Mutating a nanobody against a peptidase S12 Pab87-related domain

The target is the Peptidase S12 Pab87-related C-terminal domain-containing protein from a Gammaproteobacteria bacterium.

Target sequence: MEQELRAVAKLSAEQLSRFAGAYEMPEYETFNVRVVGDYLEMASGSFDPPMMVLPKGSTEFFSVDDGEIVTFDVEGEEVLGFEVWSLRAERVRQ

Starting nanobody, numbered sequentially along the chain: EVQLVESGGGVVQPGGSLRLSCVASRITGPLPAMAWYRQTPGNQRDWLATITIDNRANYADSVKGRFTVSRDNAKNTVYLQMNSLRPEDTALYYCRDKLRQYWGQGTLVTVSS

Folding the sequences together gives this model.
């Protein structure tokens, strides 16, 4: 039962593509999110590999490194931002 | 650019305790989520603990109950209290800024009789 709550969800590349883009955390840095196969990579710098996050649900992902949950904020068809580590990033439209 | 400096490592007997510190400098705004890792020769860095800006902590199973991560935001410092140390805890210990993906230089912990 608890193992099912941590299982990787299946999302298509098309379903994942809506999350790709740039996101800005005020006072911090811009994150770049891109699709790699059936998961997302999130990066705010270039000194280590990007954070790999796997789908947990339609809008929730988890980091393979430390298990932290990334929750994307979706309104209708629009992705507005995400939350991770108790901080929020806003989608950049430029 | 952010600098992270770990300290507090040393030689300790099995069953002993150590408190590691990680001091951040050249930052703007509060420290984000911070984490501790360790590395033994020939192996990848292993995640140990993460603490969020609002003091939520998570631990790897191997250290849960023995290690405690904490933070002092006024001092831009994160701590790792290590109790009941074992020879297999011997490693180079690193802190990491999870948001900006920075690493410290590491502090060596040796547990031996």
């Amino acid at each position: 039962m608890e193992q099912e709550l941590r299982a990787v969800a299946k999302l298509s590349a098309e379903q994942l593509s809506r999350f790709a883009g740039a996101y800005e955390m005020p006072e911090y840095e811009t994150f770049n999110v891109r699709v790699v196969g059936d998961y997302l990579e999130m990066a705010s710098g270039s000194f280590d590999p990007p954070m790999m996050v796997l789908p947990k649900g339609s809008t929730e992902f988890f980091s393979v490194d430390d298990g932290e949950i990334v929750t994307f904020d979706v309104e209708g068809e629009e992705v507005l931002g995400f939350e991770v580590w108790s901080l929020r990033a806003e989608r950049v439209r430029q | 650019e952010v600098q992270l400096v770990e300290s507090g490592g040393g030689v300790v007997q099995p069953g002993g305790s150590l408190r590691l510190s990680c001091v951040a400098s050249r930052i703007t705004g509060p420290l984000p989520a911070m984490a501790w890792y360790r590395q033994t020769p020939g192996n990848q860095r292993d995640w140990l603990a993460t603490i969020t800006i609002d003091n939520r902590a998570n631990y790897a199973d191997s250290v849960k109950g023995r290690f405690t991560v904490s933070r002092d935001n006024a001092k831009n410092t994160v701590y790792l209290q290590m109790n009941s140390l074992r020879p297999e805890d011997t490693a180079l210990y690193y802190c990491r800024d999870k948001l900006r993906q920075y690493w410290g230089q590491g502090t060596l912990v040796t547990v031996s009789s």

All structures and binding outcomes here are computed predictions, and none has been measured.

1. T52V and N55D alter the binder's CDR2, where Thr52 rests against target Trp85 and Asn55 has no steady contact. Does this variant bind better or worse than the starting parent sequence? Result: Neither; predicted binding is about the same, so the parent stays. Val52 still meets Trp85, Asp55 remains free, and binder Ile53 gains contact with target Leu87. The threonine hydroxyl seems dispensable here.

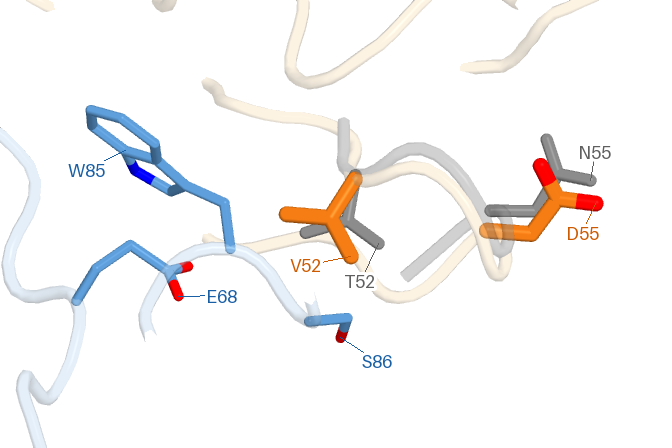
T52V and N55D near target Glu68, Trp85 and Ser86, with old side chains gray, new ones orange and target residues blue. Only one of the repeated predictions is pictured each time, with dashes for its possible hydrogen bonds; the text goes by what most predictions agree on, which may be fewer bonds.

2. Binder Thr28 has no steady contact, Thr50 hydrogen-bonds to target Asp66, and Arg56 pairs with target Glu68. Lys98, in CDR3, forms salt bridges with target Asp65 and Asp66 and lies against Trp85. Do T28V, T50E, R56G and K98R affect binding? Result: They seem to: predicted binding weakens sharply, and no reliable complex emerges. Adding a negative charge and removing a positive one beside an acidic patch could be responsible, though no mutation is isolated.

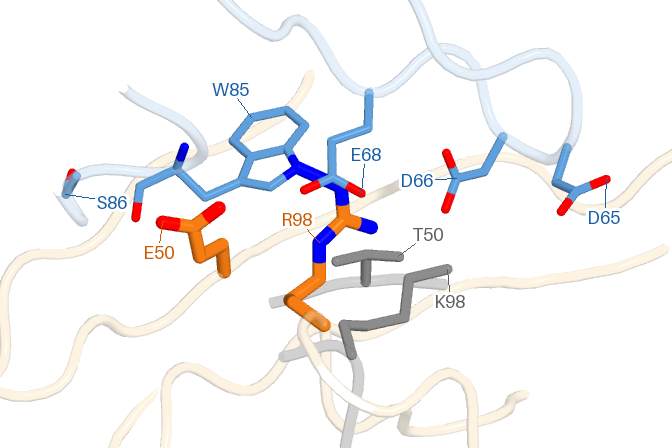
K98R and T50E with target Asp65, Asp66, Glu68 and Trp85.

3. P32G replaces a CDR1 proline that sits against target Tyr28, and R100E a CDR3 arginine that grazes target Glu27, Tyr28 and Glu29. Is the effect on affinity positive, negative or null? Result: Negative, as modelled. Gly32 hardly reaches Tyr28, Glu100 only brushes target Ser46, and hydrogen bonds to target Asp66 and Ser44 disappear. Glycine may loosen the loop, while glutamate probably suits its acidic neighbors poorly.

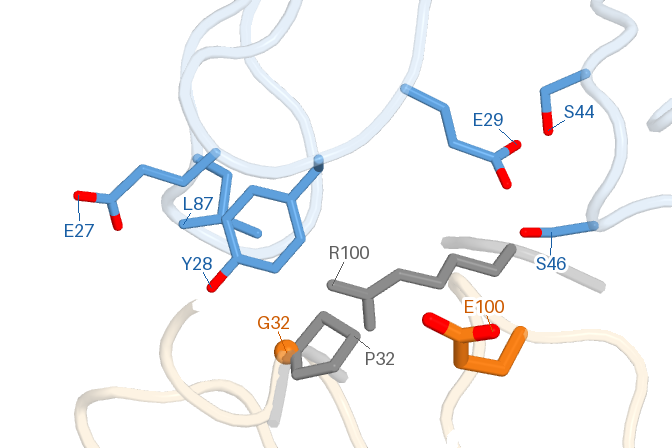
R100E and P32G with target Glu27, Tyr28, Glu29 and Ser46.

4. P30S changes a binder residue whose backbone hydrogen-bonds to target Tyr28. R56K, K98L and R100Y change the basic residues facing target Glu68, Asp65/Asp66 and Glu27/Glu29, respectively. True or false: this variant would favor binding? Result: False; it is predicted to disfavor binding strongly, with no dependable docking. Leucine cannot replace Lys98's salt bridges, which makes it a plausible culprit among the four.

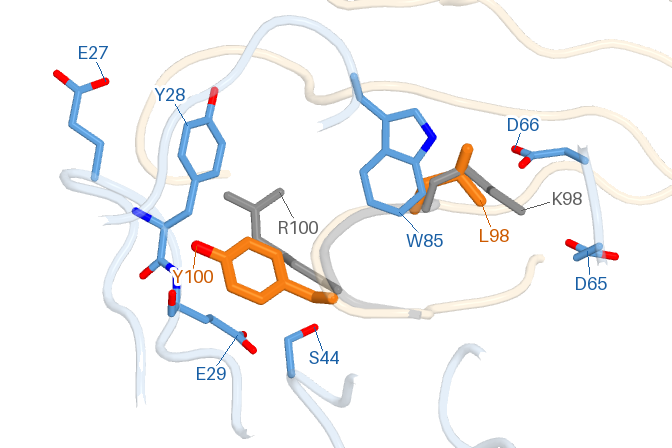
K98L and R100Y laid onto the parent's pose, with target Tyr28, Glu29, Asp65, Asp66 and Trp85.

5. Binder Leu99, in CDR3, nestles among target Met25, Tyr28, Phe31 and Trp85, and its backbone hydrogen-bonds to target Ser44. Does L99S bind better or worse than the parent sequence? Result: Far worse; predicted binding drops and the model finds no convincing arrangement. Small, polar serine presumably leaves this hydrophobic pocket unfilled. One mutation is enough, which marks position 99 as an anchor.

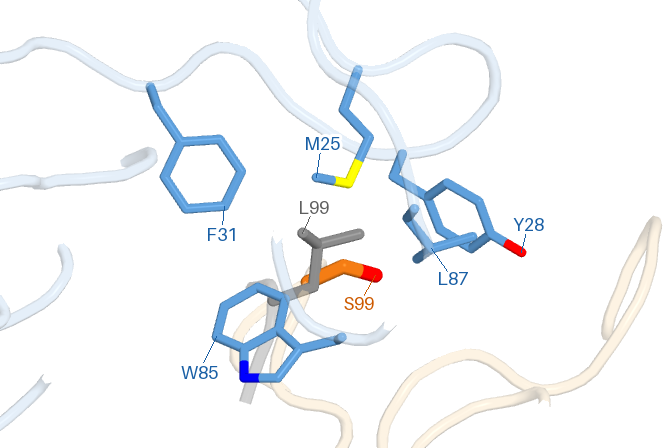
L99S with target Met25, Tyr28, Phe31, Trp85 and Leu87.

6. Binder Gly29, in CDR1, has no lasting contact, and Asn58, in CDR2, only skims target Glu68. Do G29S and N58R affect binding? Result: They seem to: predicted binding improves, and this becomes the parent sequence. Ser29 hydrogen-bonds to the backbone of target Glu27 and lies against Glu27 and Tyr28. Arg58 forms a salt bridge with target Glu68, hydrogen-bonds to the Asp66 backbone and touches Gly67. A long, positive side chain suits that acidic stretch, but either mutation could supply the gain.

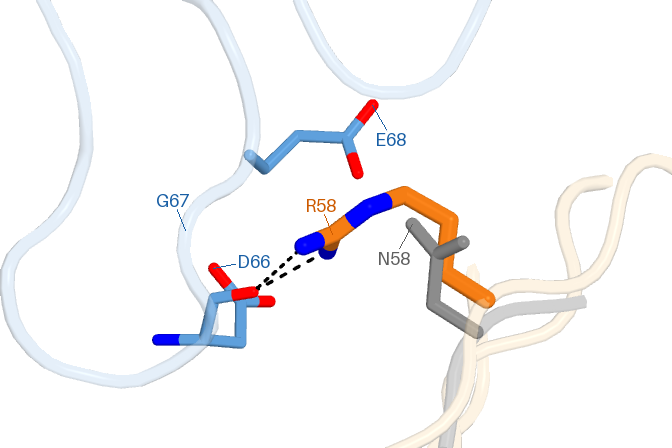
N58R with target Asp66, Gly67 and Glu68.

7. In this parent's CDR3, Arg96 forms a salt bridge with target Asp65, and Arg100 leans on target Tyr28 and Glu29. Is the effect of R96M and R100Y positive, negative or null? Result: Negative for predicted affinity. Met96 finds no steady partner, Tyr100 touches target Glu29 and Ser44, and binder Leu99 loses target Met25. Giving up two positive charges against an acidic surface may outweigh the few contacts gained elsewhere.

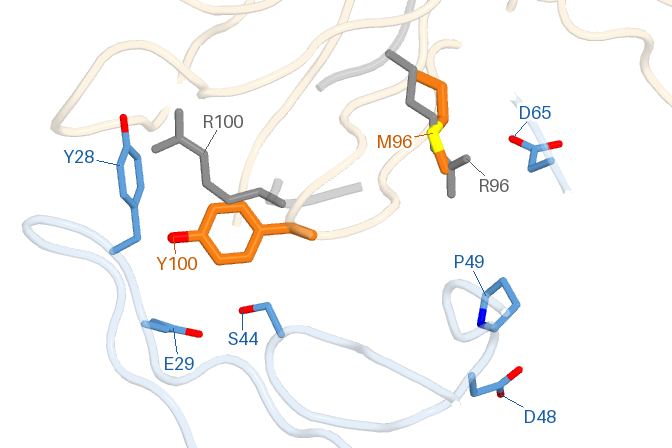
R100Y and R96M with target Tyr28, Glu29, Ser44 and Asp65.

8. Binder Thr52 now contacts target Trp85 and Ser86. True or false: T52R would favor binding? Result: False; it is expected to disfavor binding. Yet Arg52 keeps Trp85, hydrogen-bonds to Ser86 and adds a salt bridge to target Glu68. These attractive contacts do not explain the decline.

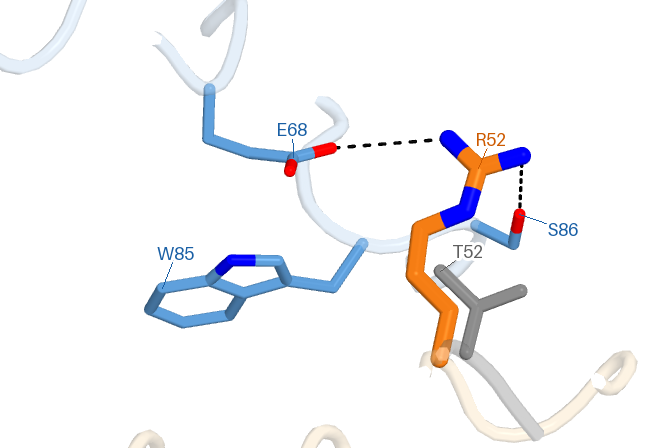
T52R with target Glu68, Trp85 and Ser86.

9. Binder Leu99 occupies the pocket of target Met25, Tyr28 and Phe31, while Gln101 brushes target Phe47, Asp48 and Pro49. With L99F and Q101I, does the nanobody bind more or less tightly than the parent sequence? Result: Much less tightly, by prediction. Ile101 settles against Phe47 and Asp48. Phe99 reaches target Trp85 and Leu87 but loses Phe31 and the backbone bond to Ser44, and CDR1 loses hydrogen bonds to target Glu27 and Tyr28. The ring may be too bulky to seat properly, though Q101I could contribute.

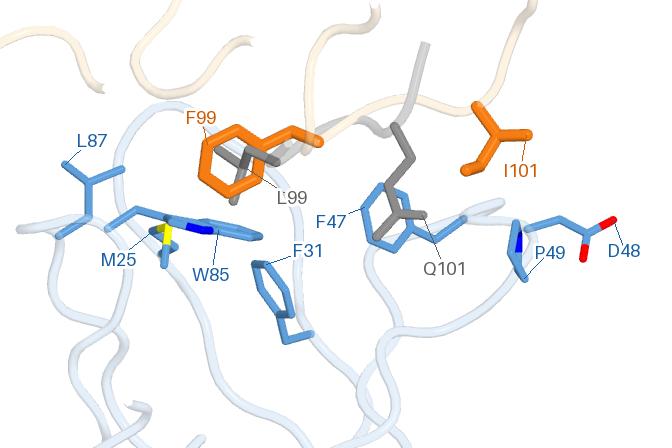
L99F and Q101I with target Met25, Phe31, Phe47, Asp48, Trp85 and Leu87.

10. The binder's Pro30 backbone bonds to target Tyr28, which Leu31 just grazes. Arg96 pairs with target Asp65, and Gln101 skims target residues 47 to 49. Do P30E, L31I, R96N and Q101F affect binding? Result: They appear to: computed binding falls steeply, leaving no trustworthy pose. A new glutamate near an acidic loop and the loss of Arg96's charge are both possible causes.

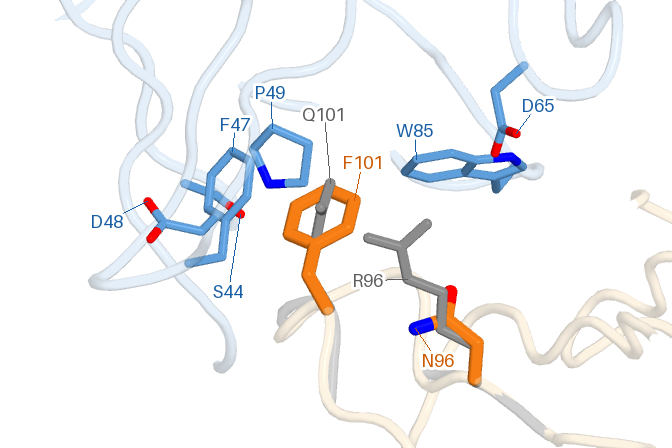
Q101F and R96N laid onto the parent's pose, with target Phe47, Asp48, Pro49 and Asp65.

11. Binder Ser29, Pro32 and Arg100 all touch target Tyr28, with Ser29 also bonding to Glu27 and Arg100 meeting Glu29. Binder Lys98 bridges target Asp65 and Asp66. Is the effect of S29G, P32I, K98D and R100I positive, negative or null? Result: Strongly negative in the prediction, with no credible complex. Asp98 would face two like charges, a likely source of repulsion, although the other mutations may share the blame.

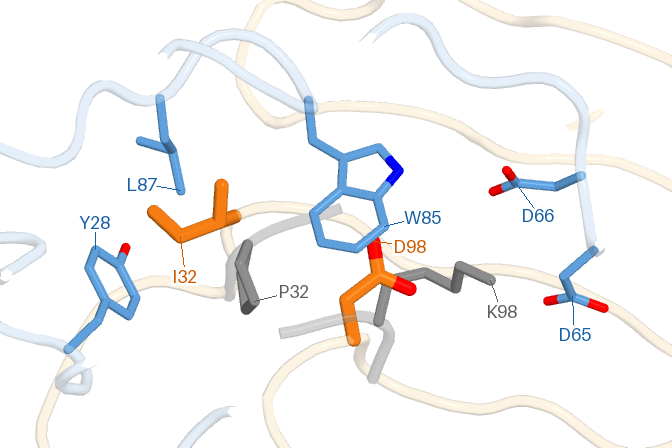
K98D and P32I laid onto the parent's pose, with target Tyr28, Asp65, Asp66 and Trp85.

12. In the current parent, binder Arg56 makes only glancing contact with target Ser86. True or false: R56K would favor binding? Result: False; predicted binding is essentially unaffected, and the parent stays. Lys56 keeps both the charge and the faint contact, so this peripheral site seems to accept either basic residue.

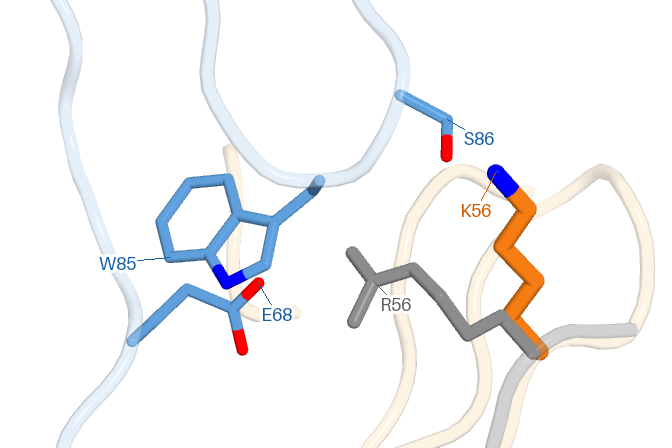
R56K with target Glu68, Trp85 and Ser86.

13. In CDR2, Thr50 brushes target Asp66 and Trp85, Thr52 meets Trp85 and Ser86, Asp54 hydrogen-bonds to Ser86, and Arg58 engages Asp66, Gly67 and Glu68. Does the variant with T50I, T52Y, D54S and R58Y bind better or worse than its parent? Result: Far worse, as predicted, and the complex has no well-defined pose. Tyrosine cannot reproduce Arg58's salt bridge, and the added bulk may crowd the interface, but these effects cannot be separated.

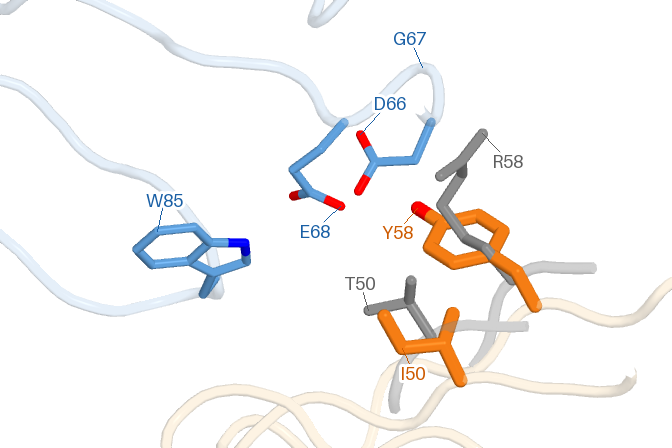
R58Y and T50I with target Asp66, Gly67, Glu68 and Trp85.

14. Binder Leu31 lightly touches target Tyr28, and Asp54 hydrogen-bonds to target Ser86. Do L31Y and D54Y affect binding? Result: They seem to: modelled binding weakens greatly. Tyr31 has no steady partner, and Tyr54 trades the hydrogen bond for packing against target Ser86 and Leu87. Binder Ser29 loses its bond to target Glu27 and Leu99 loses Met25, suggesting that the large rings shift the binder.

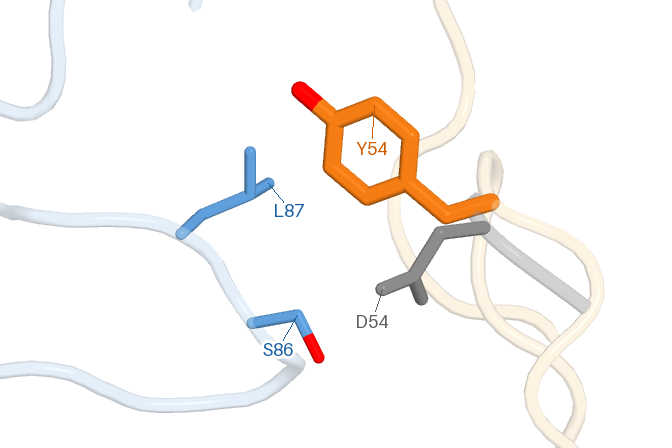
D54Y with target Ser86 and Leu87.

15. Binder Leu99 contacts target Met25, Tyr28 and Phe31, with a backbone bond to Ser44. Is the effect of L99I positive, negative or null? Result: Positive for predicted affinity, making this the new parent sequence. Ile99 keeps those contacts and adds target Glu29, Trp85 and Leu87, although binder Arg96 loses its salt bridge to target Asp65. Isoleucine is the same size as leucine but branches nearer the backbone, a shape that apparently fits the pocket better.

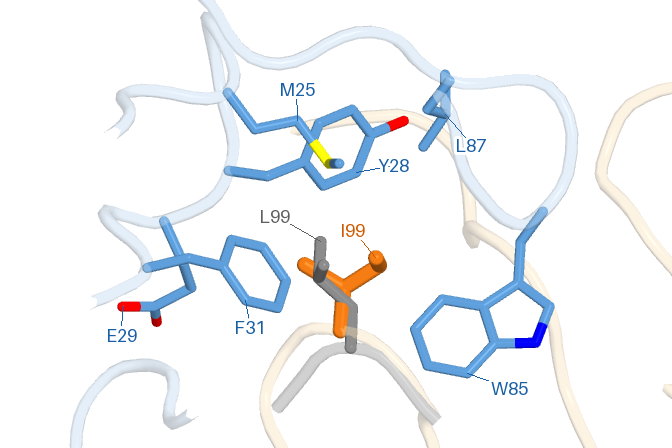
L99I with target Met25, Tyr28, Glu29, Phe31, Trp85 and Leu87.

16. D54E lengthens the CDR2 aspartate that hydrogen-bonds to target Ser86. True or false: it would favor binding? Result: False; it is computed to disfavor binding. Glu54 scarcely reaches Ser86, and new CDR3 contacts with target Met42, Ala43 and Pro49 do not compensate. With this parent's neighboring residues, the extra carbon may misplace the carboxylate.

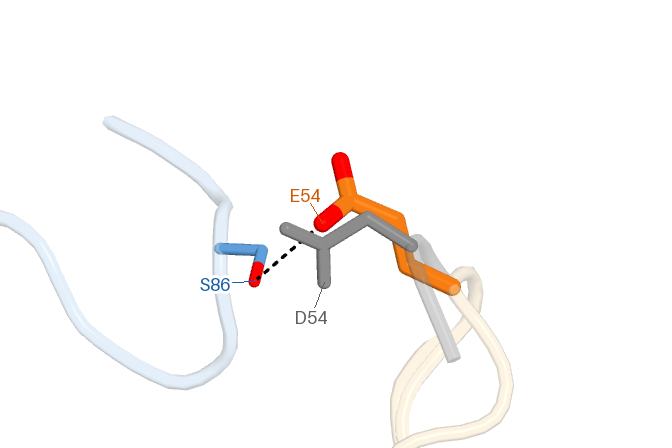
D54E with target Ser86.

17. Binder Ala33 and Thr52 rest on target Trp85, Asp54 bonds to target Ser86, and Tyr102 has no steady contact. Is a variant carrying A33P, T52R, D54E and Y102N a stronger or weaker binder than the parent sequence? Result: Stronger; predicted binding improves, and all four enter the parent sequence. Pro33 contacts target Trp85 and Leu87, Arg52 pairs with Glu68, and both Arg52 and Glu54 hydrogen-bond to Ser86. Asn102 stays free. Binder Arg100 gains a salt bridge to target Glu29, while CDR1 trades hydrogen bonds for packing. T52R and D54E each hurt alone in earlier parents, so they may complement each other, or A33P or Y102N may outweigh their cost.

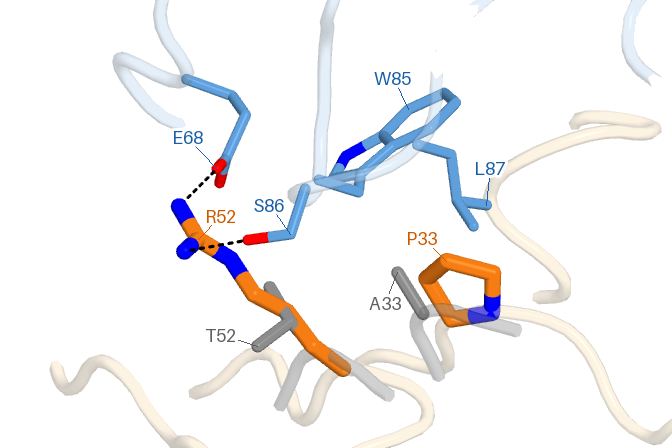
T52R and A33P with target Glu68, Trp85, Ser86 and Leu87.

18. Binder Pro30 lies against target Glu27 and Tyr28, Ile53 touches target Leu87, Ile99 fills the hydrophobic pocket, and Arg100 pairs with target Glu29. Do P30Y, I53V, I99M and R100S affect binding? Result: They seem to: predicted binding weakens. Tyr30 and Met99 keep their predecessors' partners, but Val53 loses Leu87 and Ser100 loses the salt bridge. Those shorter side chains are reasonable suspects, though neither is tested alone.

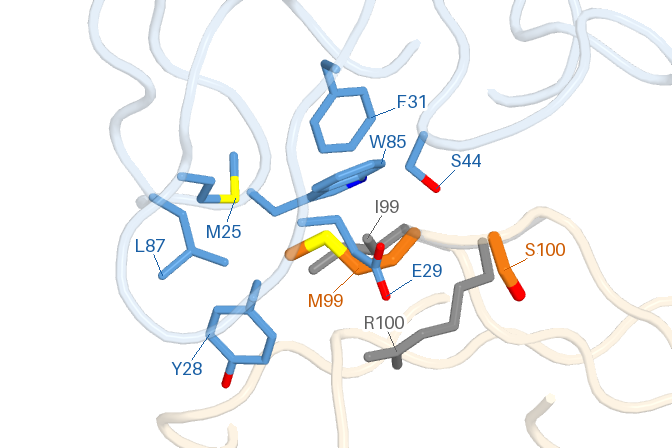
I99M and R100S with target Met25, Tyr28, Glu29, Phe31 and Trp85.

19. Binder Arg52 pairs with target Glu68, lies against Trp85 and hydrogen-bonds to Ser86. Is the effect of R52E positive, negative or null? Result: Roughly null for predicted affinity, so the parent stays. Glu52 keeps Trp85 and Ser86 despite sitting near the like-charged Glu68, and binder Arg56 takes over Glu54's bond to Ser86. The salt bridge from position 52 apparently contributes little.

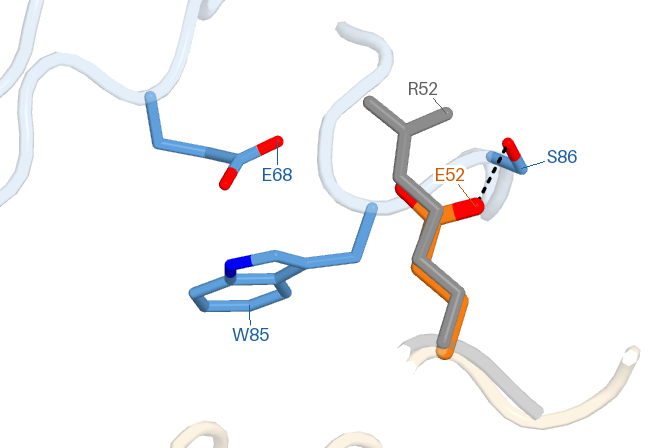
R52E with target Glu68, Trp85 and Ser86.

The best design is variant 17, carrying G29S, A33P, T52R, D54E, N58R, L99I and Y102N. It has a confidently modelled interface and is predicted to bind far better than the starting nanobody.

Final sequence: EVQLVESGGGVVQPGGSLRLSCVASRITSPLPPMAWYRQTPGNQRDWLATIRIENRARYADSVKGRFTVSRDNAKNTVYLQMNSLRPEDTALYYCRDKIRQNWGQGTLVTVSS

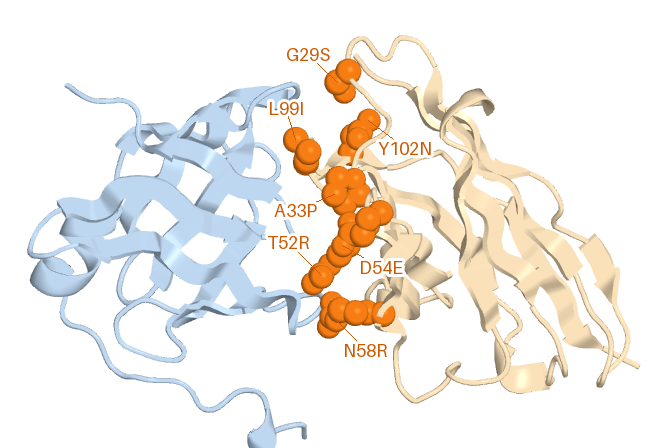
The final complex, with the target pale blue, the binder pale orange and side chains that differ from the start as orange spheres.

The predictions favor a medium-sized hydrophobic side chain at binder position 99, in the pocket of target Met25, Tyr28, Phe31 and Trp85. Isoleucine does best, serine fares badly, and phenylalanine is doubtful. Around this anchor, binder Ser29, Pro30 and Pro32 cover target Tyr28, while Pro33 and Ile53 meet target Leu87.

They also favor positive charge facing the target's acids: Lys98 at Asp65 and Asp66, Arg96 at Asp65, Arg58 at Glu68 and Arg100 at Glu29. Framework Tyr37 and Trp47 add contacts with Asp65 and Asp66. Every variant that replaces one of those four basic residues does worse, though always with other mutations present. Charge matters less at binder position 52, where threonine, valine, arginine and glutamate all rest against target Trp85. Position 54 offers a hydrogen bond to target Ser86, using an acid whose preferred length may depend on its neighbors.

The changes to avoid, on these predictions, are emptying the pocket, putting acids at binder positions 50, 98 or 100, and adding bulky aromatics to CDR1 or CDR2, with the last two warnings resting on combined mutations.